Designing a nanobody against PemK

A phenylalanine offers its flat, oily ring from a strand of our target, the growth inhibitor PemK from Actinomycetota. Nearby lie the chain's opening methionine, a tryptophan and several charged side chains. What should a nanobody set against such a surface? Every structure here is a model of the target and binder together, and every binding outcome is predicted from those models rather than measured.

The target sequence: MRGEVFELRAPRGSRGHEQSGSRYVVVVQSDQLPLSTWLVAPTSTSARAASFRPEIQIGTTTTRVLAEQTAAVDPARLGGSVGFLSRDEIRRVDAALRIVLDL

The starting nanobody: QVQLQESGGGVVGPGGSLRLACAFSGRLSDADVVAWFRQTPGEERDFVAAITMSDNKTSYGDFVEGRFTITRDNAKNTVNLQMNFLKPEDTADYYCAAFRTYPGRGSIVYWGQGTQVTVSS

This is the structural model for those sequences.
Amino acid sequence: MRGEVFELRAPRGSRGHEQSGSRYVVVVQSDQLPLSTWLVAPTSTSARAASFRPEIQIGTTTTRVLAEQTAAVDPARLGGSVGFLSRDEIRRVDAALRIVLDL
Amino acid sequence: QVQLQESGGGVVGPGGSLRLACAFSGRLSDADVVAWFRQTPGEERDFVAAITMSDNKTSYGDFVEGRFTITRDNAKNTVNLQMNFLKPEDTADYYCAAFRTYPGRGSIVYWGQGTQVTVSS
């Protein structure tokens, strides 16, 4: 669903707590489109701030949505759902996508 | 085709409690995620809570602040939202939604009709 946050699947061979860095994607496509691949924007805690990289909360972690890196992915490559963006977070992601796409 | 029906809405005073239920016409196990959203007039839907059917992992919107609990009841074929310590700001229409991925067709979202929660002083 648009605004839903997913984990990325762990790389093969990862063990327990030693897997470093939280890797998440935000679904940005319209819910009205019956697509087999999903448009997602990745997140990064280490990315430099920009007007097109809104901050969001995932649990207690603040991260940035990299709207300029929006891409189509096979949903089979995603891990579990971890929740949804708030309405205010979605509005900021929308604004970022308009900047990136010059809309 | 899955149909959802919310129930349990009503009027309560501040600090009160309500329990919402989302009943399914199909099998609950056929959904990947079930979630609650809320909406006030003139605003977009806001995320309240979600539960993943495969492992019962839960997530909550920031404004929930530990006051709400999402659970599933396989025997009754429902997903429930226990709402405690209600505030006037929680006044909204509450909607349940079910998300299902179909091979070769992508993801489909099913919405309920909503149930009104009013918290009045």

Residues are numbered sequentially along each chain, not by an antibody scheme. At the start, the binder's framework residues Phe37 and Phe47, with Ala50 of CDR2 and Phe99 of CDR3, gather around the target's Phe84. Binder Phe37, Phe99 and Trp111 rest against target Met1. Binder Glu43 and Glu44 form salt bridges with target Arg91, while Glu44 and Asp46 hydrogen-bond to target Arg87. Each trial makes replacements in the template, the best design so far, and is judged against it.

What happens with A35I+R105M, in CDR1 and CDR3? Predicted binding is greatly reduced. In the template, Ala35 just grazes target Phe84 and Arg105 grazes target Leu35. The variant has no reliable pose, so we cannot read its contacts or say which replacement is responsible. The template stays.

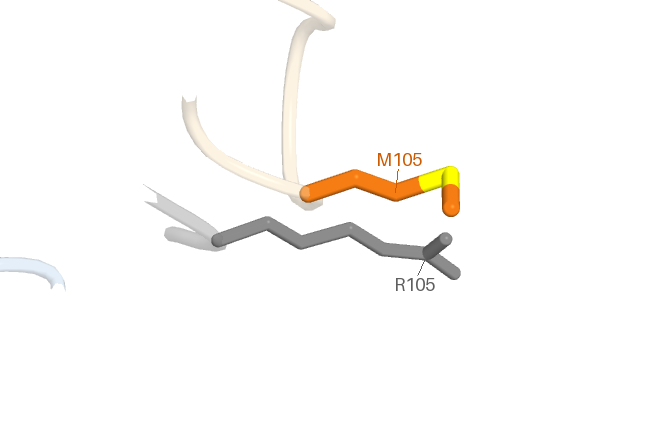
R105M laid onto the earlier design's pose, with the old side chain gray and the new one orange; target residues, blue in these close-ups, are too distant to be drawn here. The close-ups each come from a single predicted structure, whose polar contacts are dashed; a bond that most other predictions lack is treated as absent in the text.

How does the CDR3 pair F99L+R105W fare? The modelled interface improves, and this becomes the template. Leu99 lies against target Met1 and Phe84, as the phenylalanine did, while Trp105 settles on target Pro34. Binder Ala35 now packs against Phe84, and Val109 against Met1. The nonpolar surfaces may fit more closely, but this trial cannot divide the credit.

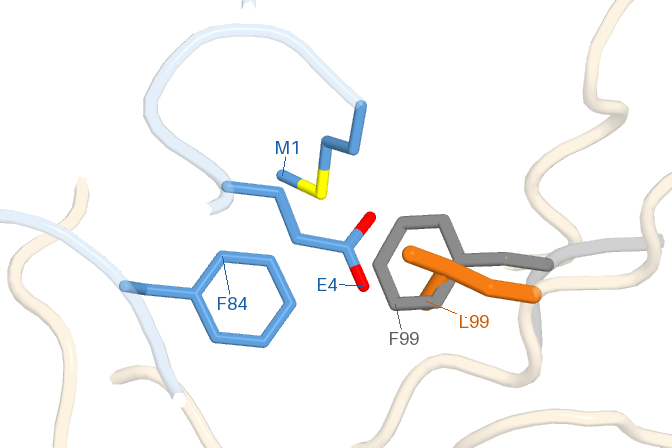
F99L with target Met1, Glu4 and Phe84.

And if W105R restores the arginine? It outperforms the template in silico and takes its place. Arg105 gives up the packing on target Pro34 and only brushes Pro34 and Leu35, so the contacts do not explain the gain. Still, only F99L now separates us from the start, which shows that the leucine is favorable by itself.

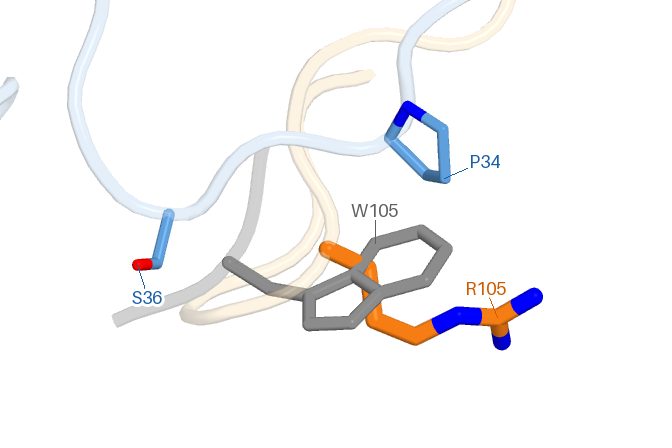
W105R with target Pro34 and Ser36.

What does V33A do in CDR1? The predicted effect is strongly negative. Val33 packs against target Phe84, whereas alanine only skims target Met1. The pose shifts, and despite some new contacts, binder Leu99 leaves Phe84 and Thr101 leaves target Trp38. Removing the valine's branches probably leaves a gap that the interface rearranges to fill.

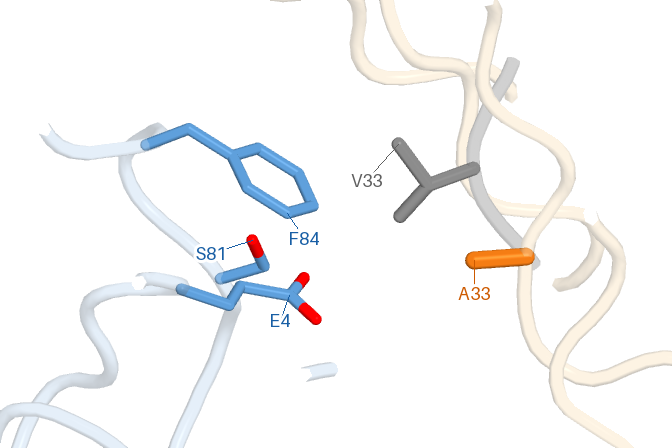
V33A with target Glu4, Ser81 and Phe84.

What about V33N at the same position? Predicted binding is essentially unchanged, and we keep the valine. Asn33 trades packing on target Phe84 for a hydrogen bond to target Glu4. Binder Leu99 moves from Phe84 to target Trp38, and Ser107 gains a backbone hydrogen bond with target Leu35. These gains seem to offset the lost packing.

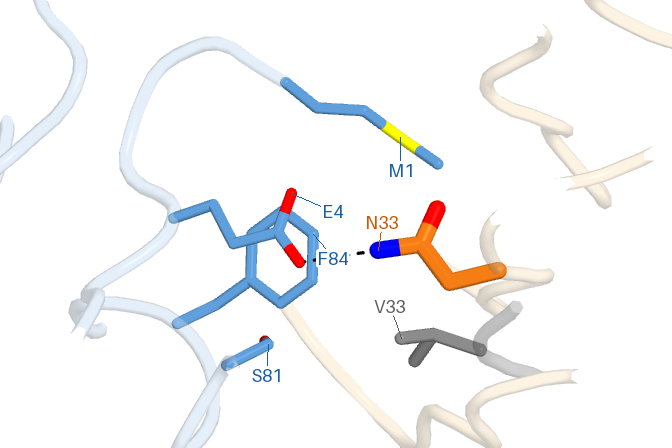
V33N with target Met1, Glu4, Ser81 and Phe84.

Where does A35Y take us? The modelled interface deteriorates sharply. Alanine packs only on target Phe84, while tyrosine also reaches target Met1 and hydrogen-bonds to Glu4. But the pose shifts, binder Val33 and Ala50 come off Phe84, and Asp46 loses its bond to the backbone of target Arg87. The ring apparently makes its contacts at its neighbors' expense.

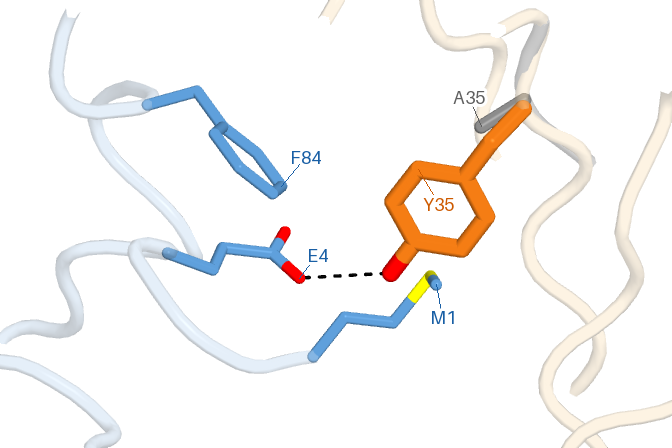
A35Y with target Met1, Glu4 and Phe84, the old binder laid onto the new pose.

How about the acidic replacement A35D? This is expected to be a much weaker binder. No dependable pose emerges to compare with the alanine's contact on target Phe84, though burying a charge beside that ring would plausibly be costly. Isoleucine, tyrosine and aspartate all exceed alanine in size, so limited room could account for each result.

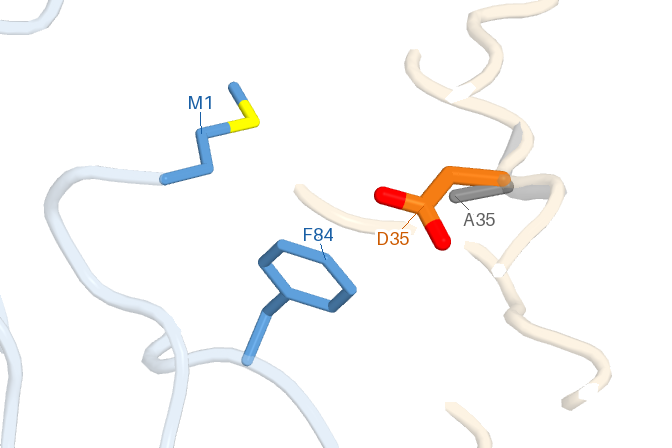
A35D laid onto the earlier design's pose, with target Met1 and Phe84.

What follows from S59G+L99N, in CDR2 and CDR3? The pair underperforms badly in silico. Gly59 loses the serine's faint contact with target Val82 and Gly83, and Asn99 keeps target Met1 but lets go of Phe84. Binder Thr101 also leaves target Trp38, and Gly106 loses its backbone hydrogen bond with target Leu35. A short polar side chain may fill position 99 poorly, but the glycine could matter too.

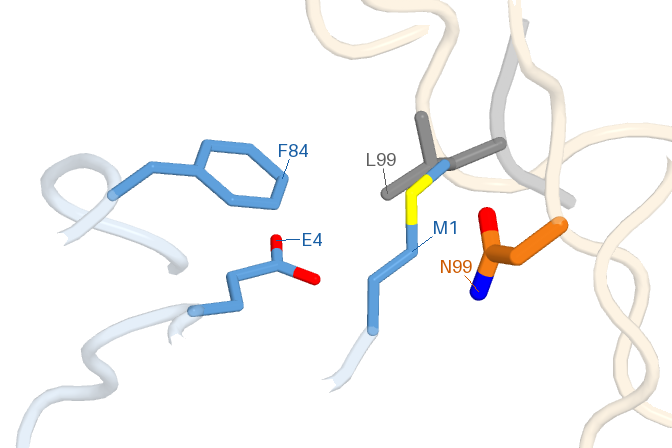
L99N with target Met1, Glu4 and Phe84.

What if position 33 takes glutamine, V33Q? Predicted binding is reduced. Gln33 exchanges the valine's packing on target Phe84 for a hydrogen bond to target Ser81. The longer amide finds a different partner from asparagine's, and this bond appears to be poorer compensation.

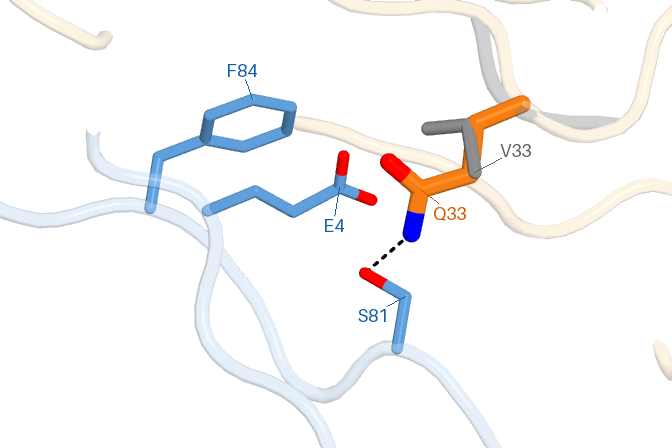
V33Q with target Glu4, Ser81 and Phe84.

What comes of S107Y in CDR3? The predicted effect is positive, giving us a new template. Serine hardly reaches target Met1 and Trp38, but tyrosine packs against both and against target Asp31, with which it also forms a hydrogen bond. Binder Val109 joins it on Asp31, Thr101 leaves Trp38, and Asp62 no longer sits near the like charge of target Glu89. A ring with a polar tip seems suited to this partly oily, partly acidic patch.

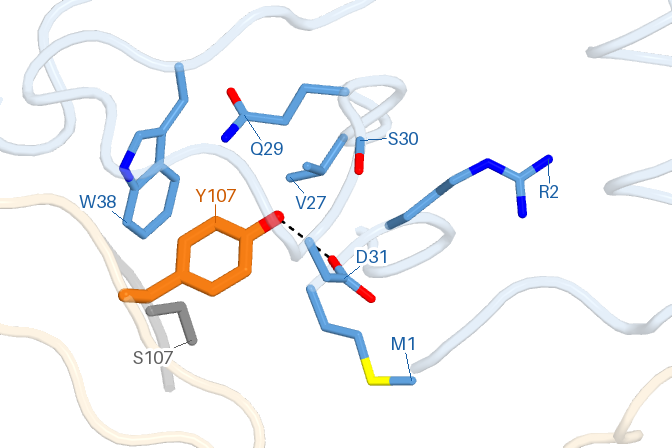
S107Y with target Met1, Gln29, Asp31 and Trp38 among the residues drawn.

What happens when Y107F removes just the hydroxyl? Predicted binding is greatly reduced. Phenylalanine cannot make the tyrosine's hydrogen bond to target Asp31, and the model finds no trustworthy pose. A large ring with no polar group may sit badly beside the acid, though without a pose that remains a guess.

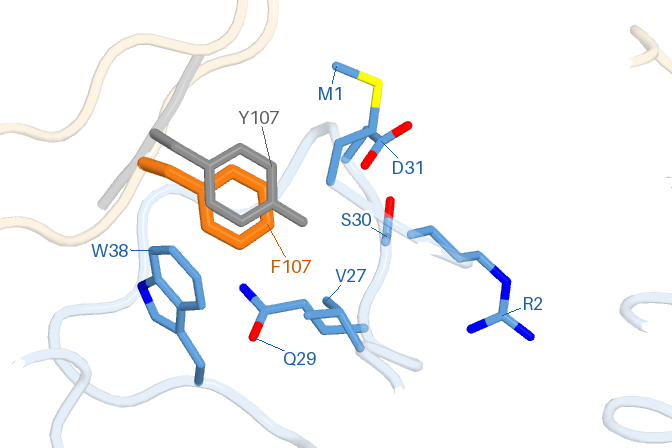
Y107F with target Met1, Gln29, Asp31 and Trp38 among the residues drawn.

How do two basic replacements in CDR3, L99R+R105K, turn out? The variant is expected to be a stronger binder and becomes the template. Arg99 keeps target Met1, gives up Phe84, and reaches target Phe6 and Glu4, forming a salt bridge with the latter. Lys105, much like the arginine, only skirts the target loop from Pro34 to Ser36. Binder Thr52 gains target Ser81, and Tyr107 gains target Gln29. The salt bridge is the likeliest cause, although neither replacement is tested alone.

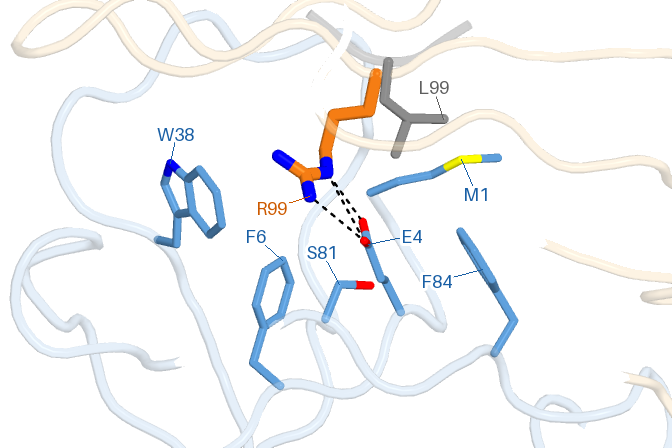
L99R with target Met1, Glu4, Phe6, Trp38, Ser81 and Phe84.

What does the branched side chain of Y107V give? The modelled interface deteriorates. Valine retains target Trp38 but loses the tyrosine's contacts with Met1, Gln29 and Asp31, presumably for lack of reach. Binder Gly106 loses its backbone bond to target Leu35, and Thr52 leaves target Ser81.

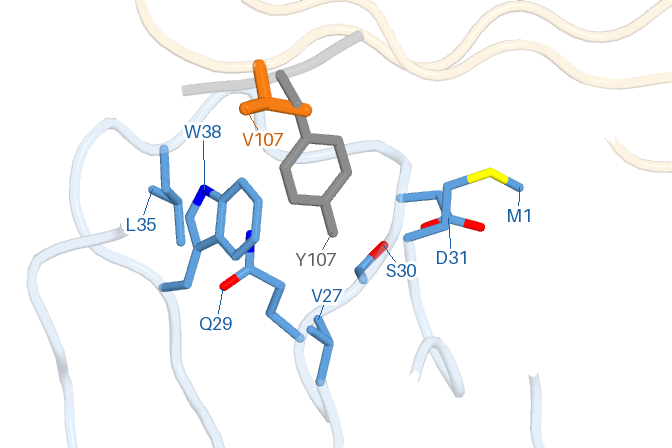
Y107V with target Met1, Gln29, Asp31, Leu35 and Trp38 among the residues drawn.

And Y107A? It underperforms the template in silico. Alanine likewise keeps only target Trp38, and binder Gly106 again loses its backbone bond, although Arg99 gains packing on Trp38. Covering the tryptophan does not appear to be enough.

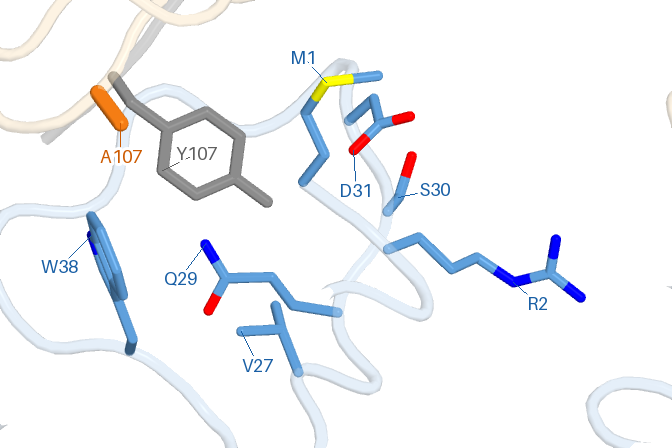
Y107A with target Met1, Gln29, Asp31 and Trp38 among the residues drawn.

What does G106D do next door? Predicted binding stays about level, so glycine remains. Asp106 packs on target Pro34 in place of the backbone bond to Leu35. Binder Lys105 gains packing on target Ser36, a backbone hydrogen bond to Trp38 and a salt bridge with Asp74. The loop seems to exchange one arrangement for an equivalent one.

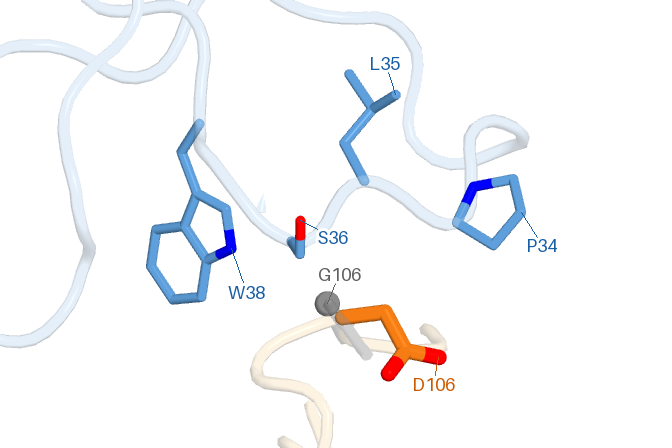
G106D with target Pro34, Leu35, Ser36 and Trp38.

How does K57V play out in CDR2? The predicted effect is neutral, and the lysine stays. It has no lasting contact with the target, and valine only grazes target Ser81, so this position probably lies too far out to matter much.

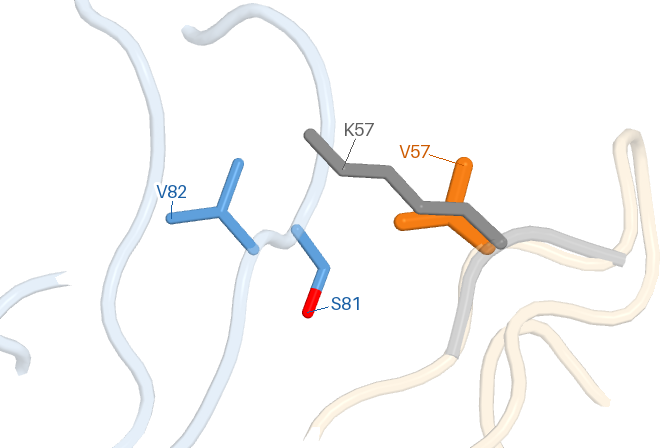
K57V with target Ser81 and Val82.

What of G104H in CDR3? Predicted binding is about the same, and the template is retained. Histidine, like glycine, only brushes target Ser36, so its ring adds little. A new salt bridge between binder Asp46 and target Arg87 brings no clear benefit.

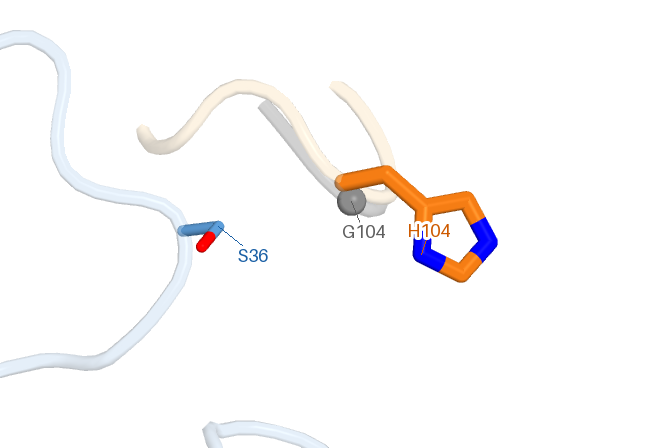
G104H with target Ser36.

What results from V33F+Y107S? This is expected to be a far weaker binder. Phe33 adds target Met1 and Glu4 to the valine's contact with Phe84, while Ser107 holds only target Trp38. Binder Ala35 comes off Phe84, and Glu44 loses its backbone bond to target Arg87, pairing with target Arg2 but nearing the like charge of Asp94. Losing tyrosine probably hurts and the new ring may crowd its neighbors, but their shares cannot be separated.

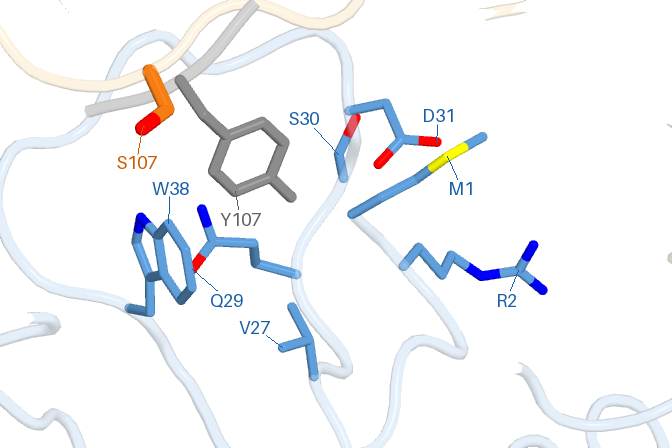
Y107S with target Met1, Gln29, Asp31 and Trp38 among the residues drawn.

What about another ring, Y107H? Predicted binding is reduced. Histidine keeps the packing on target Met1, Gln29 and Trp38, and even the hydrogen bond to Asp31, but no longer packs against Asp31. Binder Thr101 regains Trp38. The contacts explain the loss only in part, and they suggest that size and geometry matter alongside the bond.

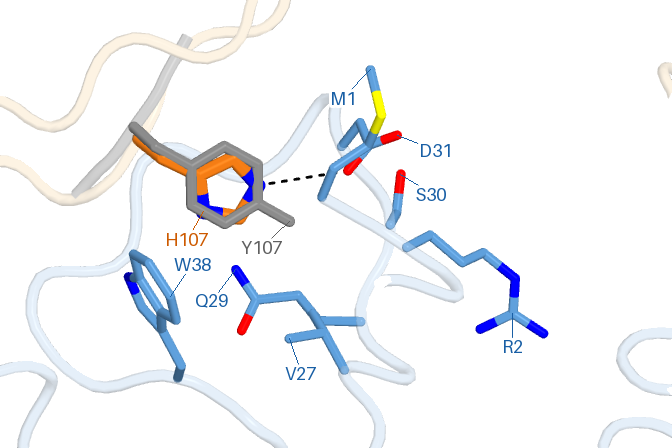
Y107H with target Met1, Gln29, Asp31 and Trp38 among the residues drawn.

The best design overall is the template produced by L99R+R105K, which differs from the start by F99R+R105K+S107Y. Its interface is modelled with confidence, and its predicted binding is greatly improved over the starting nanobody.

Its sequence: QVQLQESGGGVVGPGGSLRLACAFSGRLSDADVVAWFRQTPGEERDFVAAITMSDNKTSYGDFVEGRFTITRDNAKNTVNLQMNFLKPEDTADYYCAARRTYPGKGYIVYWGQGTQVTVSS

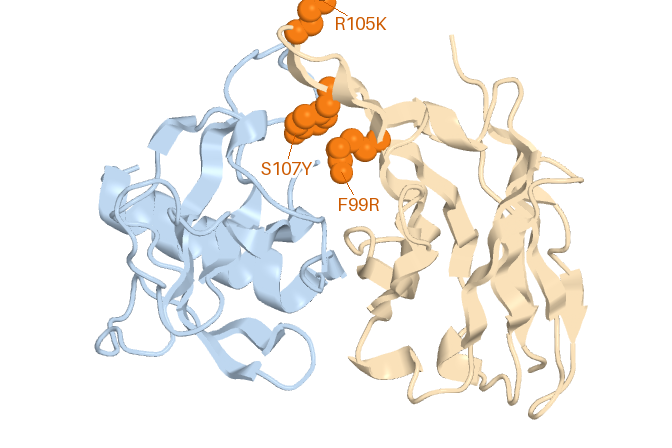
The whole final complex, with the target pale blue, the binder pale orange and the side chains that differ from the start as orange spheres.

So what does this target want? The predictions favor a snug nonpolar cradle for target Phe84, built from binder Val33, Ala35, Phe37, Phe47 and Ala50, with target Met1 covered by Phe37, Arg99, Tyr107, Val109 and Trp111. At binder position 99 they favor leucine over phenylalanine, and arginine, tested together with Lys105, does better still as it reaches target Glu4. At 107 they favor tyrosine, which spans target Met1, Gln29 and Trp38 and hydrogen-bonds to Asp31. The framework acids Glu43, Glu44 and Asp46 hold the target helix bearing Arg87 and Arg91, though no trial replaces them.

Binder positions 57, 104 and 106 tolerate the replacements tried, and 105 does well with a basic side chain that makes little contact. The predictions argue against anything larger or charged at 35, against alanine or glutamine at 33, where asparagine only breaks even, and against giving up Tyr107, even for a similar ring.